Designing a minibinder for pyruvate synthase subunit PorC

The target was the bacterial pyruvate synthase subunit PorC.

Target sequence: MKMEIIMAGFGGQGIMLMGEILAHSAMLEGREVSWIPSYGPEMRGGTANCMVVISDKRIPSPIISSPDVLVAMNKPSMEKFTPMVKSGGIVILNKALIDERPARDNIKVIEVDATGIADELGNMRVANMVALGVLIGETGIVKPETVIKSIDYFLPAHRKNMMEINEKALKRGIAEVQK

Starting binder sequence: MRLEDLVAEELGEEVEVEVVDNPDRPGKELVEVRVPIERAGKDRRKASKLLARHGYRPVQLYTASEGYAVLVFAE

Co-folded model of the target and the binder:
């Protein structure tokens, strides 16, 4: 098994953290994993992205030319990366910031109001965990319990009160693909 | 005090820290930190905070030998 995932959005949407938590979760489940970020000029109000490869075998390259899954948190990211997605691949879109579907017929598009759900929970900064919830709920690439453990490892001691809202956001994202 | 010693002091036991030449950027360096997978989230956050003050940012995280992850930081 191998899954290649690109995650992209605006700087400040926690794109890097979302990818790091996914990568760490896969490591905890005993998979081979690679994560790399892009720190291009887009980081200061443009787009940010990272690439996560999860595999049962050694990963020869961290670079993804044709992802199995794209998580796009804003319109520029959807436009940039959707053409790269494999036929039969999955595109997860933050509907709050993306009001149109990509011009591709051979992909599965999942729209989620990740920003709106995070706002309902009381902190828009957890929209990344809603999107991650959609990803793991749709693909089953890692178990929700493992992701929850990984989130805890990434939170510093003085921010442990954020654990509950991140867990809720993840579960809300999973619930979106069960409907 | 060498940068690898500062990082090792910050992270504590069971980590290995190495500063190596960056093959893609002559004259620049990489900091490679090998940590137990269980600690990779926490240790990455701590290492990132320290290394940011020295002009480094995370550029890779990958699985290494059984039970370990490698964190890579670049100037």
């Amino acid at each position: 098994m191998k899954m290649e995932i690109i995650m992209a959005g605006f700087g400040g949407q926690g794109i890097m953290l979302m990818g790091e938590i996914l990568a760490h979760s896969a490591m905890l489940e005993g998979r081979e994993v690679s994560w790399i970020p892009s720190y291009g000029p887009e980081m200061r109000g443009g787009t940010a992205n990272c690439m996560v490869v999860i595999s049962d075998k050694r990963i020869p390259s961290p670079i993804i030319s044709s992802p199995d899954v794209l998580v796009a948190m804003n319109k520029p990211s959807m436009e940039k990366f959707t053409p790269m997605v494999k036929s039969g691949g999955i595109v997860i879109l933050n509907k709050a910031l993306i009001d149109e579907r990509p011009a591709r017929d051979n992909i599965k598009v999942i729209e989620v109001d990740a920003t709106g759900i995070a706002d309902e929970l009381g902190n828009m900064r957890v929209a990344n965990m809603v999107a991650l919830g959609v990803l793991i709920g749709e693909t089953g690439i890692v178990k929700p319990e493992t992701v929850i453990k990984s989130i805890d490892y990434f939170l510093p001691a003085h921010r442990k009160n954020m654990m509950e809202i991140n867990e809720k956001a993840l579960k809300r994202g999973i619930a979106e693909v069960q409907k | 005090m060498r940068l690898e010693d500062l990082v090792a002091e910050e992270l504590g036991e069971e980590v290995e820290v190495e500063v190596v030449d960056n093959p893609d950027r002559p004259g620049k360096e990489l900091v490679e930190v090998r940590v137990p997978i269980e600690r990779a989230g926490k240790d990455r956050r701590k290492a990132s905070k320290l290394l940011a003050r020295h002009g480094y940012r995370p550029v890779q995280l990958y699985t290494a030998s059984e039970g370990y992850a490698v964190l890579v930081f670049a100037e």

All structures and effects on binding described here were computed, and none was tested experimentally.

Candidate 1. In the Y62V variant, predicted recognition of the target was far poorer than in the starting design. Tyr62, in the binder's third strand, had packed against the target's Ser34, and with valine no reliable binding pose emerged. Valine normally suits strands, and the loss of one small contact did not readily explain so large a drop.

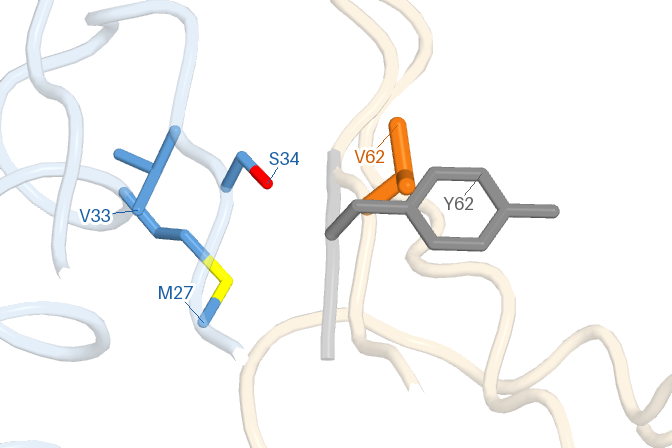
Y62V beside target Met27, Val33 and Ser34, with the old side chain in gray, the new one in orange and target residues in blue. Throughout, dashed lines are the polar contacts of just the one model drawn; the text goes by what most predictions agree on, which may be fewer bonds.

Candidate 2. With R57A in place, the binder was predicted to bind worse than the starting design. Arg57, also in the third strand, had rested against the target's Tyr39, and alanine made no lasting contact. The binder's Pro58 also lost its packing on target Trp35 and its backbone hydrogen bond to Tyr39, suggesting that the long arginine helped seat its neighbor.

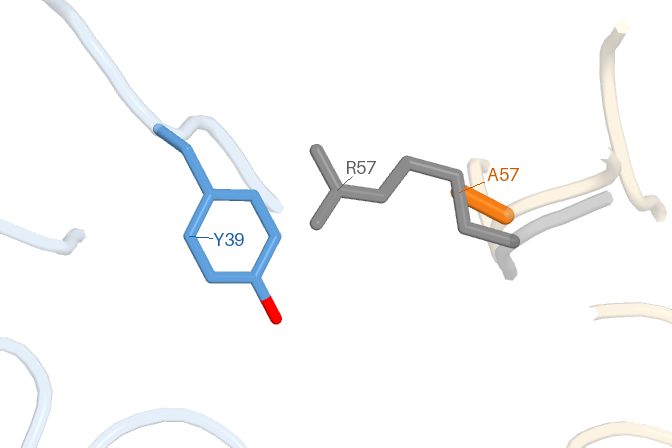
R57A beside target Tyr39.

Candidate 3. R57E was predicted to make the binder bind worse than the starting design. Glutamate failed to hold the target's Tyr39, and the binder's Pro58 again slipped off target Trp35. Since both a small and an acidic replacement fell short, arginine's reach and flat, positively charged tip probably suited the aromatic ring.

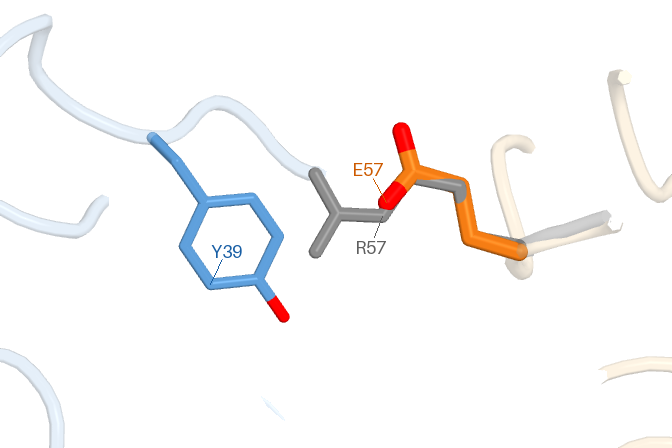
R57E beside target Tyr39.

Candidate 4. Y62R gave what was predicted to be a better binder than the starting design, and it became the current lead. Where tyrosine had packed on the target's Ser34, arginine only grazed Met27, Val33 and Ser34, so the contacts did not account for the gain. Taken with the valine result, this hinted that the position preferred a long side chain to a short, branched one.

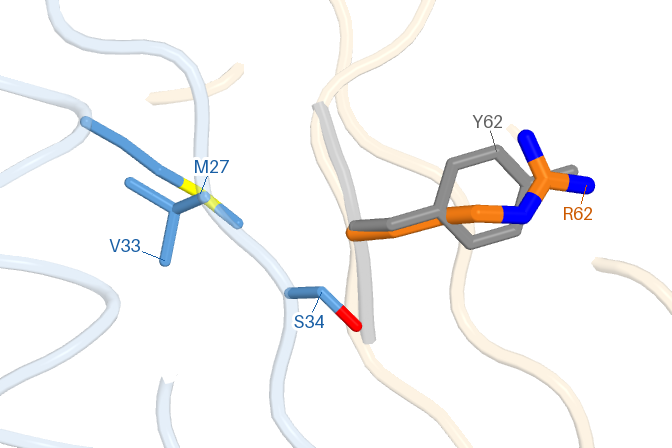
Y62R beside target Met27, Val33 and Ser34.

Candidate 5. When I37M was applied to the current lead, predicted binding weakened sharply. Ile37, in a binder loop, had packed against Met27 and Leu28 on a target helix while its backbone hydrogen-bonded to His24. Methionine kept the hydrogen bond and the Met27 contact but lost Leu28. The branched isoleucine apparently fitted this hydrophobic patch better than a flexible, unbranched chain.

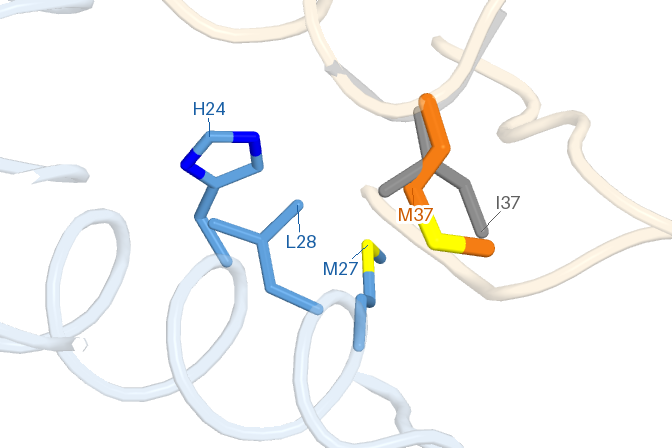
I37M beside target His24, Met27 and Leu28.

Candidate 6. T63S was predicted to be a wash, and the current lead stayed. Thr63, in the binder's third strand, had packed on the target's Met27, Glu32 and Val33 and hydrogen-bonded to Glu32. It also bonded to the Val33 backbone through both its own backbone and its hydroxyl. Serine kept all these hydrogen bonds but lost the packing on Met27 and Val33, while the binder's Gln60 gained a hydrogen bond to target Ser34. The hydroxyl seemed to matter more than the methyl group.

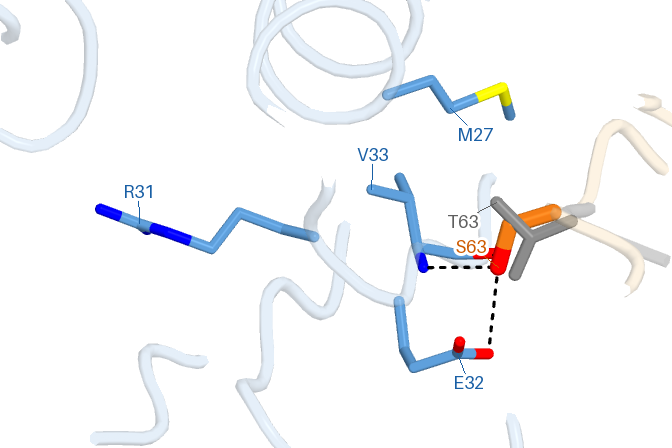
T63S beside target Met27, Arg31, Glu32 and Val33.

Candidate 7. In the R44F variant, predicted recognition of the target improved over the current lead. Arg44, in the binder's second helix, had packed on the target's Glu20 and formed a salt bridge with it. Phenylalanine gave up the salt bridge, still packed on Glu20 and also reached target Trp35. Covering that aromatic side chain was probably worth more than an ion pair that had to compete with water. The current lead now carried Y62R+R44F.

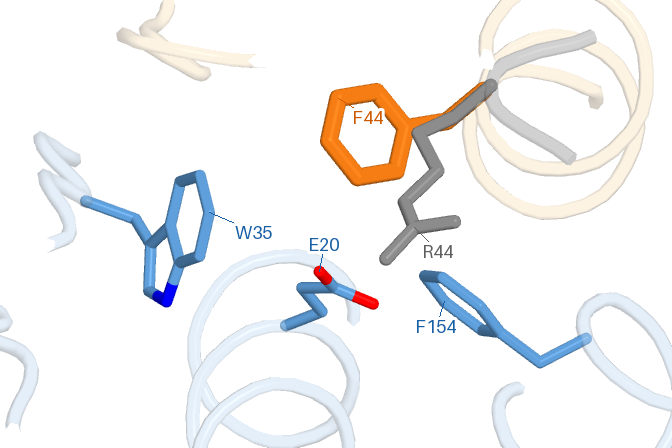
R44F beside target Glu20, Trp35 and Phe154.

Candidate 8. With A40L in place, the binder was expected to bind about as well as the current lead. Ala40, in the second helix, had only brushed the target's His24, whereas leucine packed on both His24 and Met27. The binder's Ile37 already engaged both residues, which may have left little to gain. The mutation was not kept.

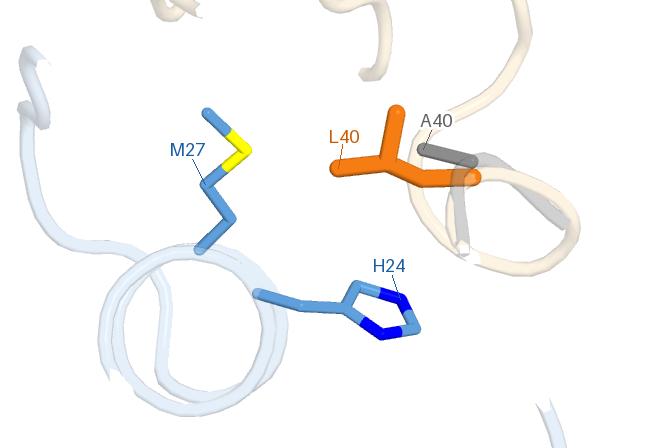
A40L beside target His24 and Met27.

Candidate 9. Y68K was predicted to make no real difference to binding, and it was not carried forward. Neither tyrosine nor lysine at this position in the binder's fourth strand touched the target consistently, which fitted the indifference to an added charge.

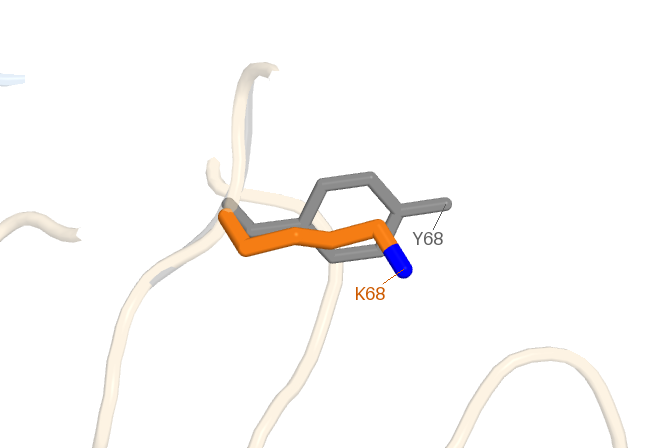
Y68K, with no target residue near enough to be drawn.

Candidate 10. T63K gave what was expected to be a poorer binder than the current lead. Lysine formed a salt bridge with the target's Glu32, still packed on Met27 and Glu32, and kept the backbone pairing with Val33. However, it lost threonine's packing on Val33 and the hydroxyl's bond to that residue's backbone. The new charge pair apparently could not replace a short polar group held close to the target strand.

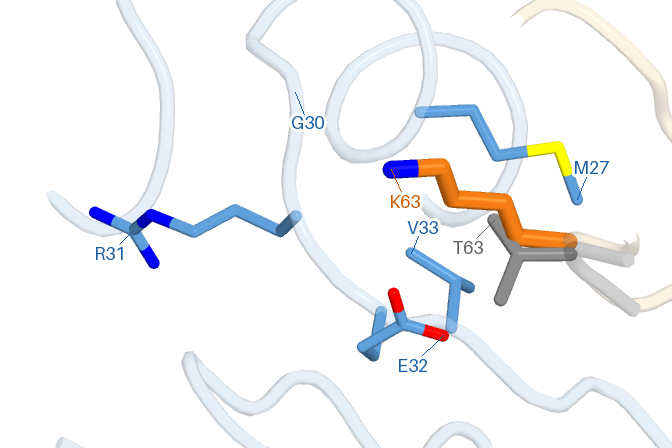
T63K beside target Met27, Gly30, Arg31, Glu32 and Val33.

Candidate 11. When P36R was applied, predicted binding persisted essentially unchanged, so the current lead stood. Pro36, in the binder's second strand, had no stable contact with the target, and arginine found none either, despite lying next in sequence to the sensitive Ile37.

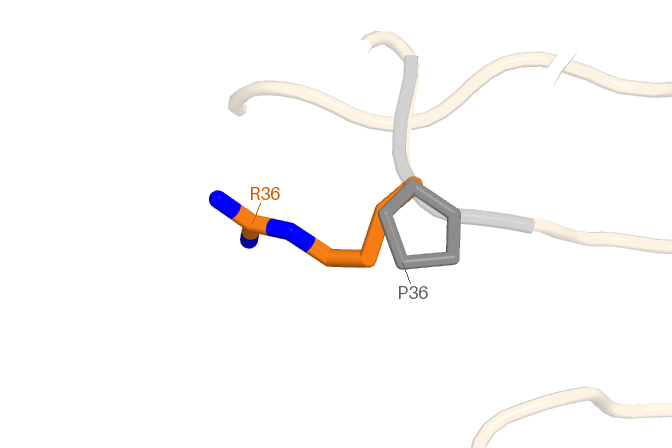
P36R, with no target residue near enough to be drawn.

Candidate 12. R39K was predicted to be neither a gain nor a loss, and it was set aside. The binder's loop residue Arg39 had only skimmed the target's Tyr153, and lysine kept the positive charge without any regular contact. That glancing touch seemed to contribute little.

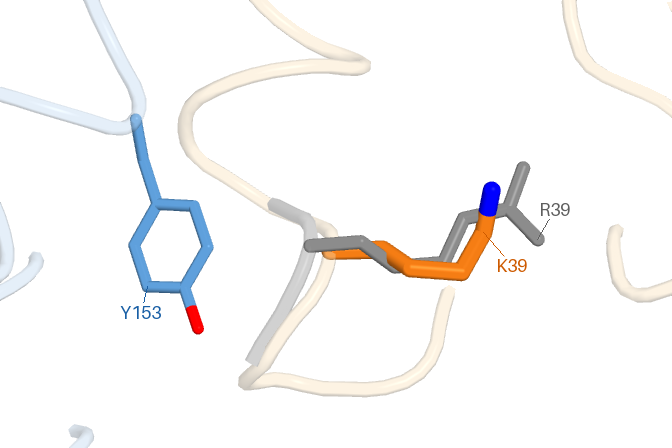
R39K beside target Tyr153.

Candidate 13. In the R45I variant, predicted recognition of the target was poorer than in the current lead. There, Arg45 in the binder's second helix had hydrogen-bonded to the backbone of target Phe154 and lain against Leu155 and Pro156 in the following loop. Isoleucine packed only on Phe154. The site apparently called for both length and a hydrogen-bond donor, and isoleucine offered neither.

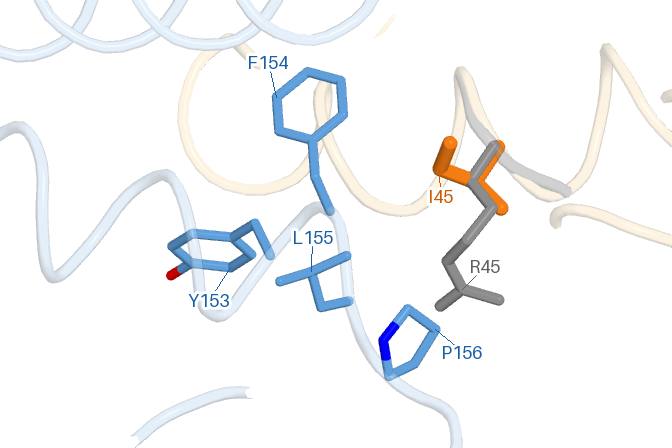
R45I beside target Tyr153, Phe154, Leu155 and Pro156.

Candidate 14. With T63L in place, the binder was predicted to bind far worse than the current lead. The model could not place it on the target with confidence, so no new contacts could be read. Leucine lacked the hydroxyl that had bonded to target Glu32 and Val33, and its greater bulk may have disturbed the pairing of the two strands.

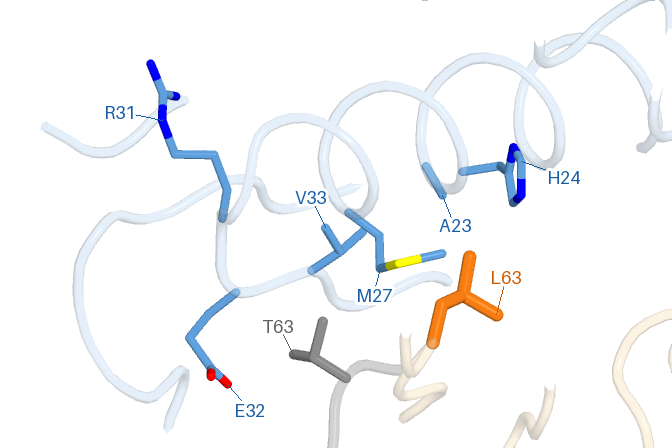
T63L beside target Ala23, His24, Met27, Arg31, Glu32 and Val33.

Candidate 15. T63F was predicted to make the binder bind much worse than the current lead. Threonine's contacts with target Met27, Glu32 and Val33 again gave way to an uncertain pose. Across the predictions at this position, only serine held level, flexible lysine did worse, and the bulky nonpolar residues did worst. The pattern pointed to a tight site that favored a small hydroxyl-bearing side chain.

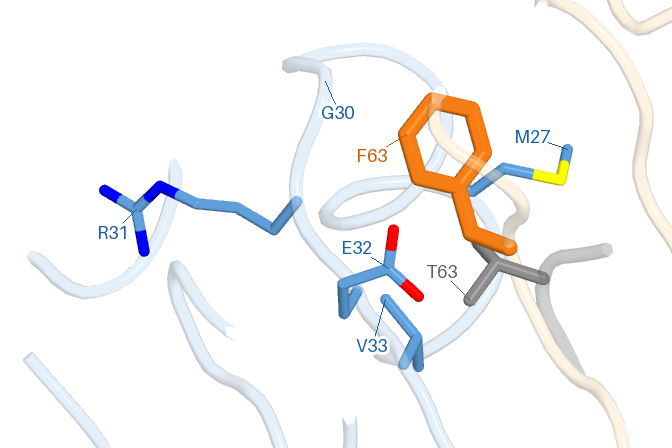
T63F beside target Met27, Gly30, Arg31, Glu32 and Val33.

Candidate 16. L61V gave what was predicted to be a weaker binder than the current lead. Leu61, in the binder's third strand, had packed on the target's Met27 and Trp35 and paired with the Trp35 backbone. Valine preserved both interactions with Trp35 but lost Met27, probably because it was one carbon too short to span the two.

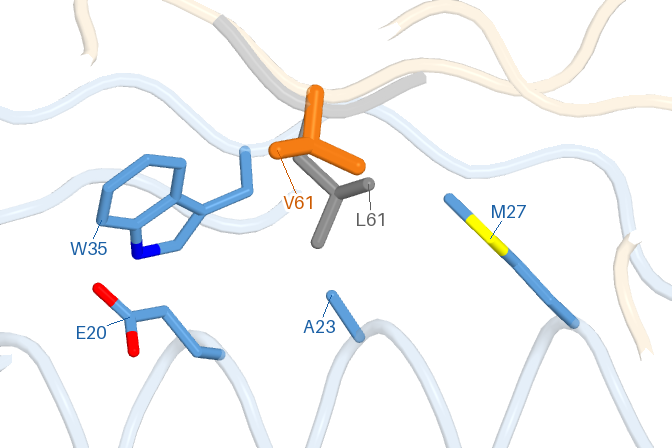
L61V beside target Glu20, Ala23, Met27 and Trp35.

Candidate 17. When L61W was applied, predicted binding fell steeply relative to the current lead. Tryptophan kept leucine's contacts and added packing on the target's Glu20, His24 and Phe154, but the binder's Lys42 lost its backbone hydrogen bond to target Tyr153. The large ring may have wedged the proteins apart there. Touching more residues did not mean fitting better, and leucine appeared to be the best size of those tried.

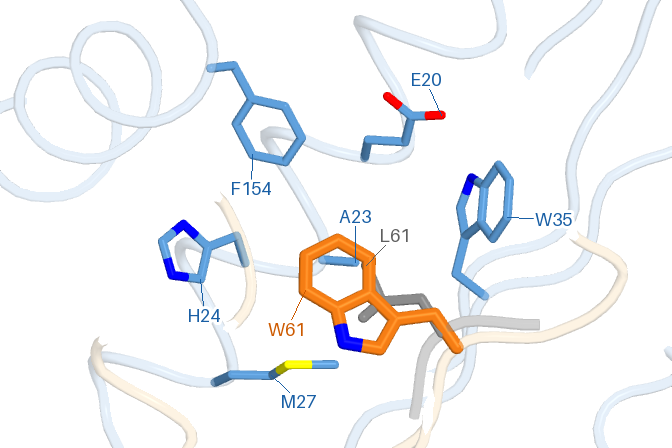
L61W beside target Glu20, Ala23, His24, Met27, Trp35 and Phe154.

The best design overall was candidate 7, carrying Y62R+R44F. It was predicted to bind far better than the starting design, and its interface was modeled with confidence.

Final binder sequence: MRLEDLVAEELGEEVEVEVVDNPDRPGKELVEVRVPIERAGKDFRKASKLLARHGYRPVQLRTASEGYAVLVFAE

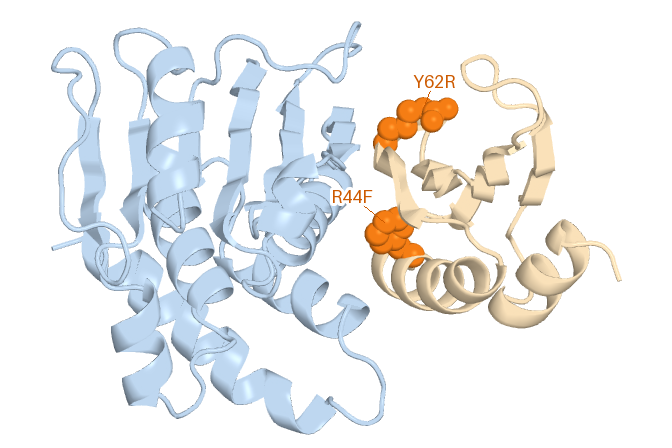
The final complex, with the target in pale blue, the binder in pale orange and the side chains that differ from the start as orange spheres.

The predictions favored a binder whose third strand paired with the target's strand at Val33 and Trp35. Along that binder strand, they favored threonine or serine at position 63 for hydrogen bonds to target Glu32 and Val33, and leucine at 61 to span target Met27 and Trp35. Arginine at 57 lay against target Tyr39 and seemed to steady the binder's Pro58. Arginine was also preferred at 62, for reasons the contacts left unclear.

Beyond the strand, the models favored isoleucine at binder position 37 against target Met27 and Leu28, phenylalanine at 44 against Glu20 and Trp35, and arginine at 45 along Phe154 to Pro156. The backbone bond from binder Lys42 to target Tyr153 also looked worth preserving. The changes tried at binder positions 36, 39, 40 and 68 made little predicted difference.

The predictions argued against bulky or long side chains at binder position 63, valine or tryptophan at 61, valine at 62, methionine at 37, and the shorter replacements tried for the arginines at 45 and 57. Against this target, they rewarded close fit and intact backbone hydrogen bonds more reliably than extra bulk or salt bridges.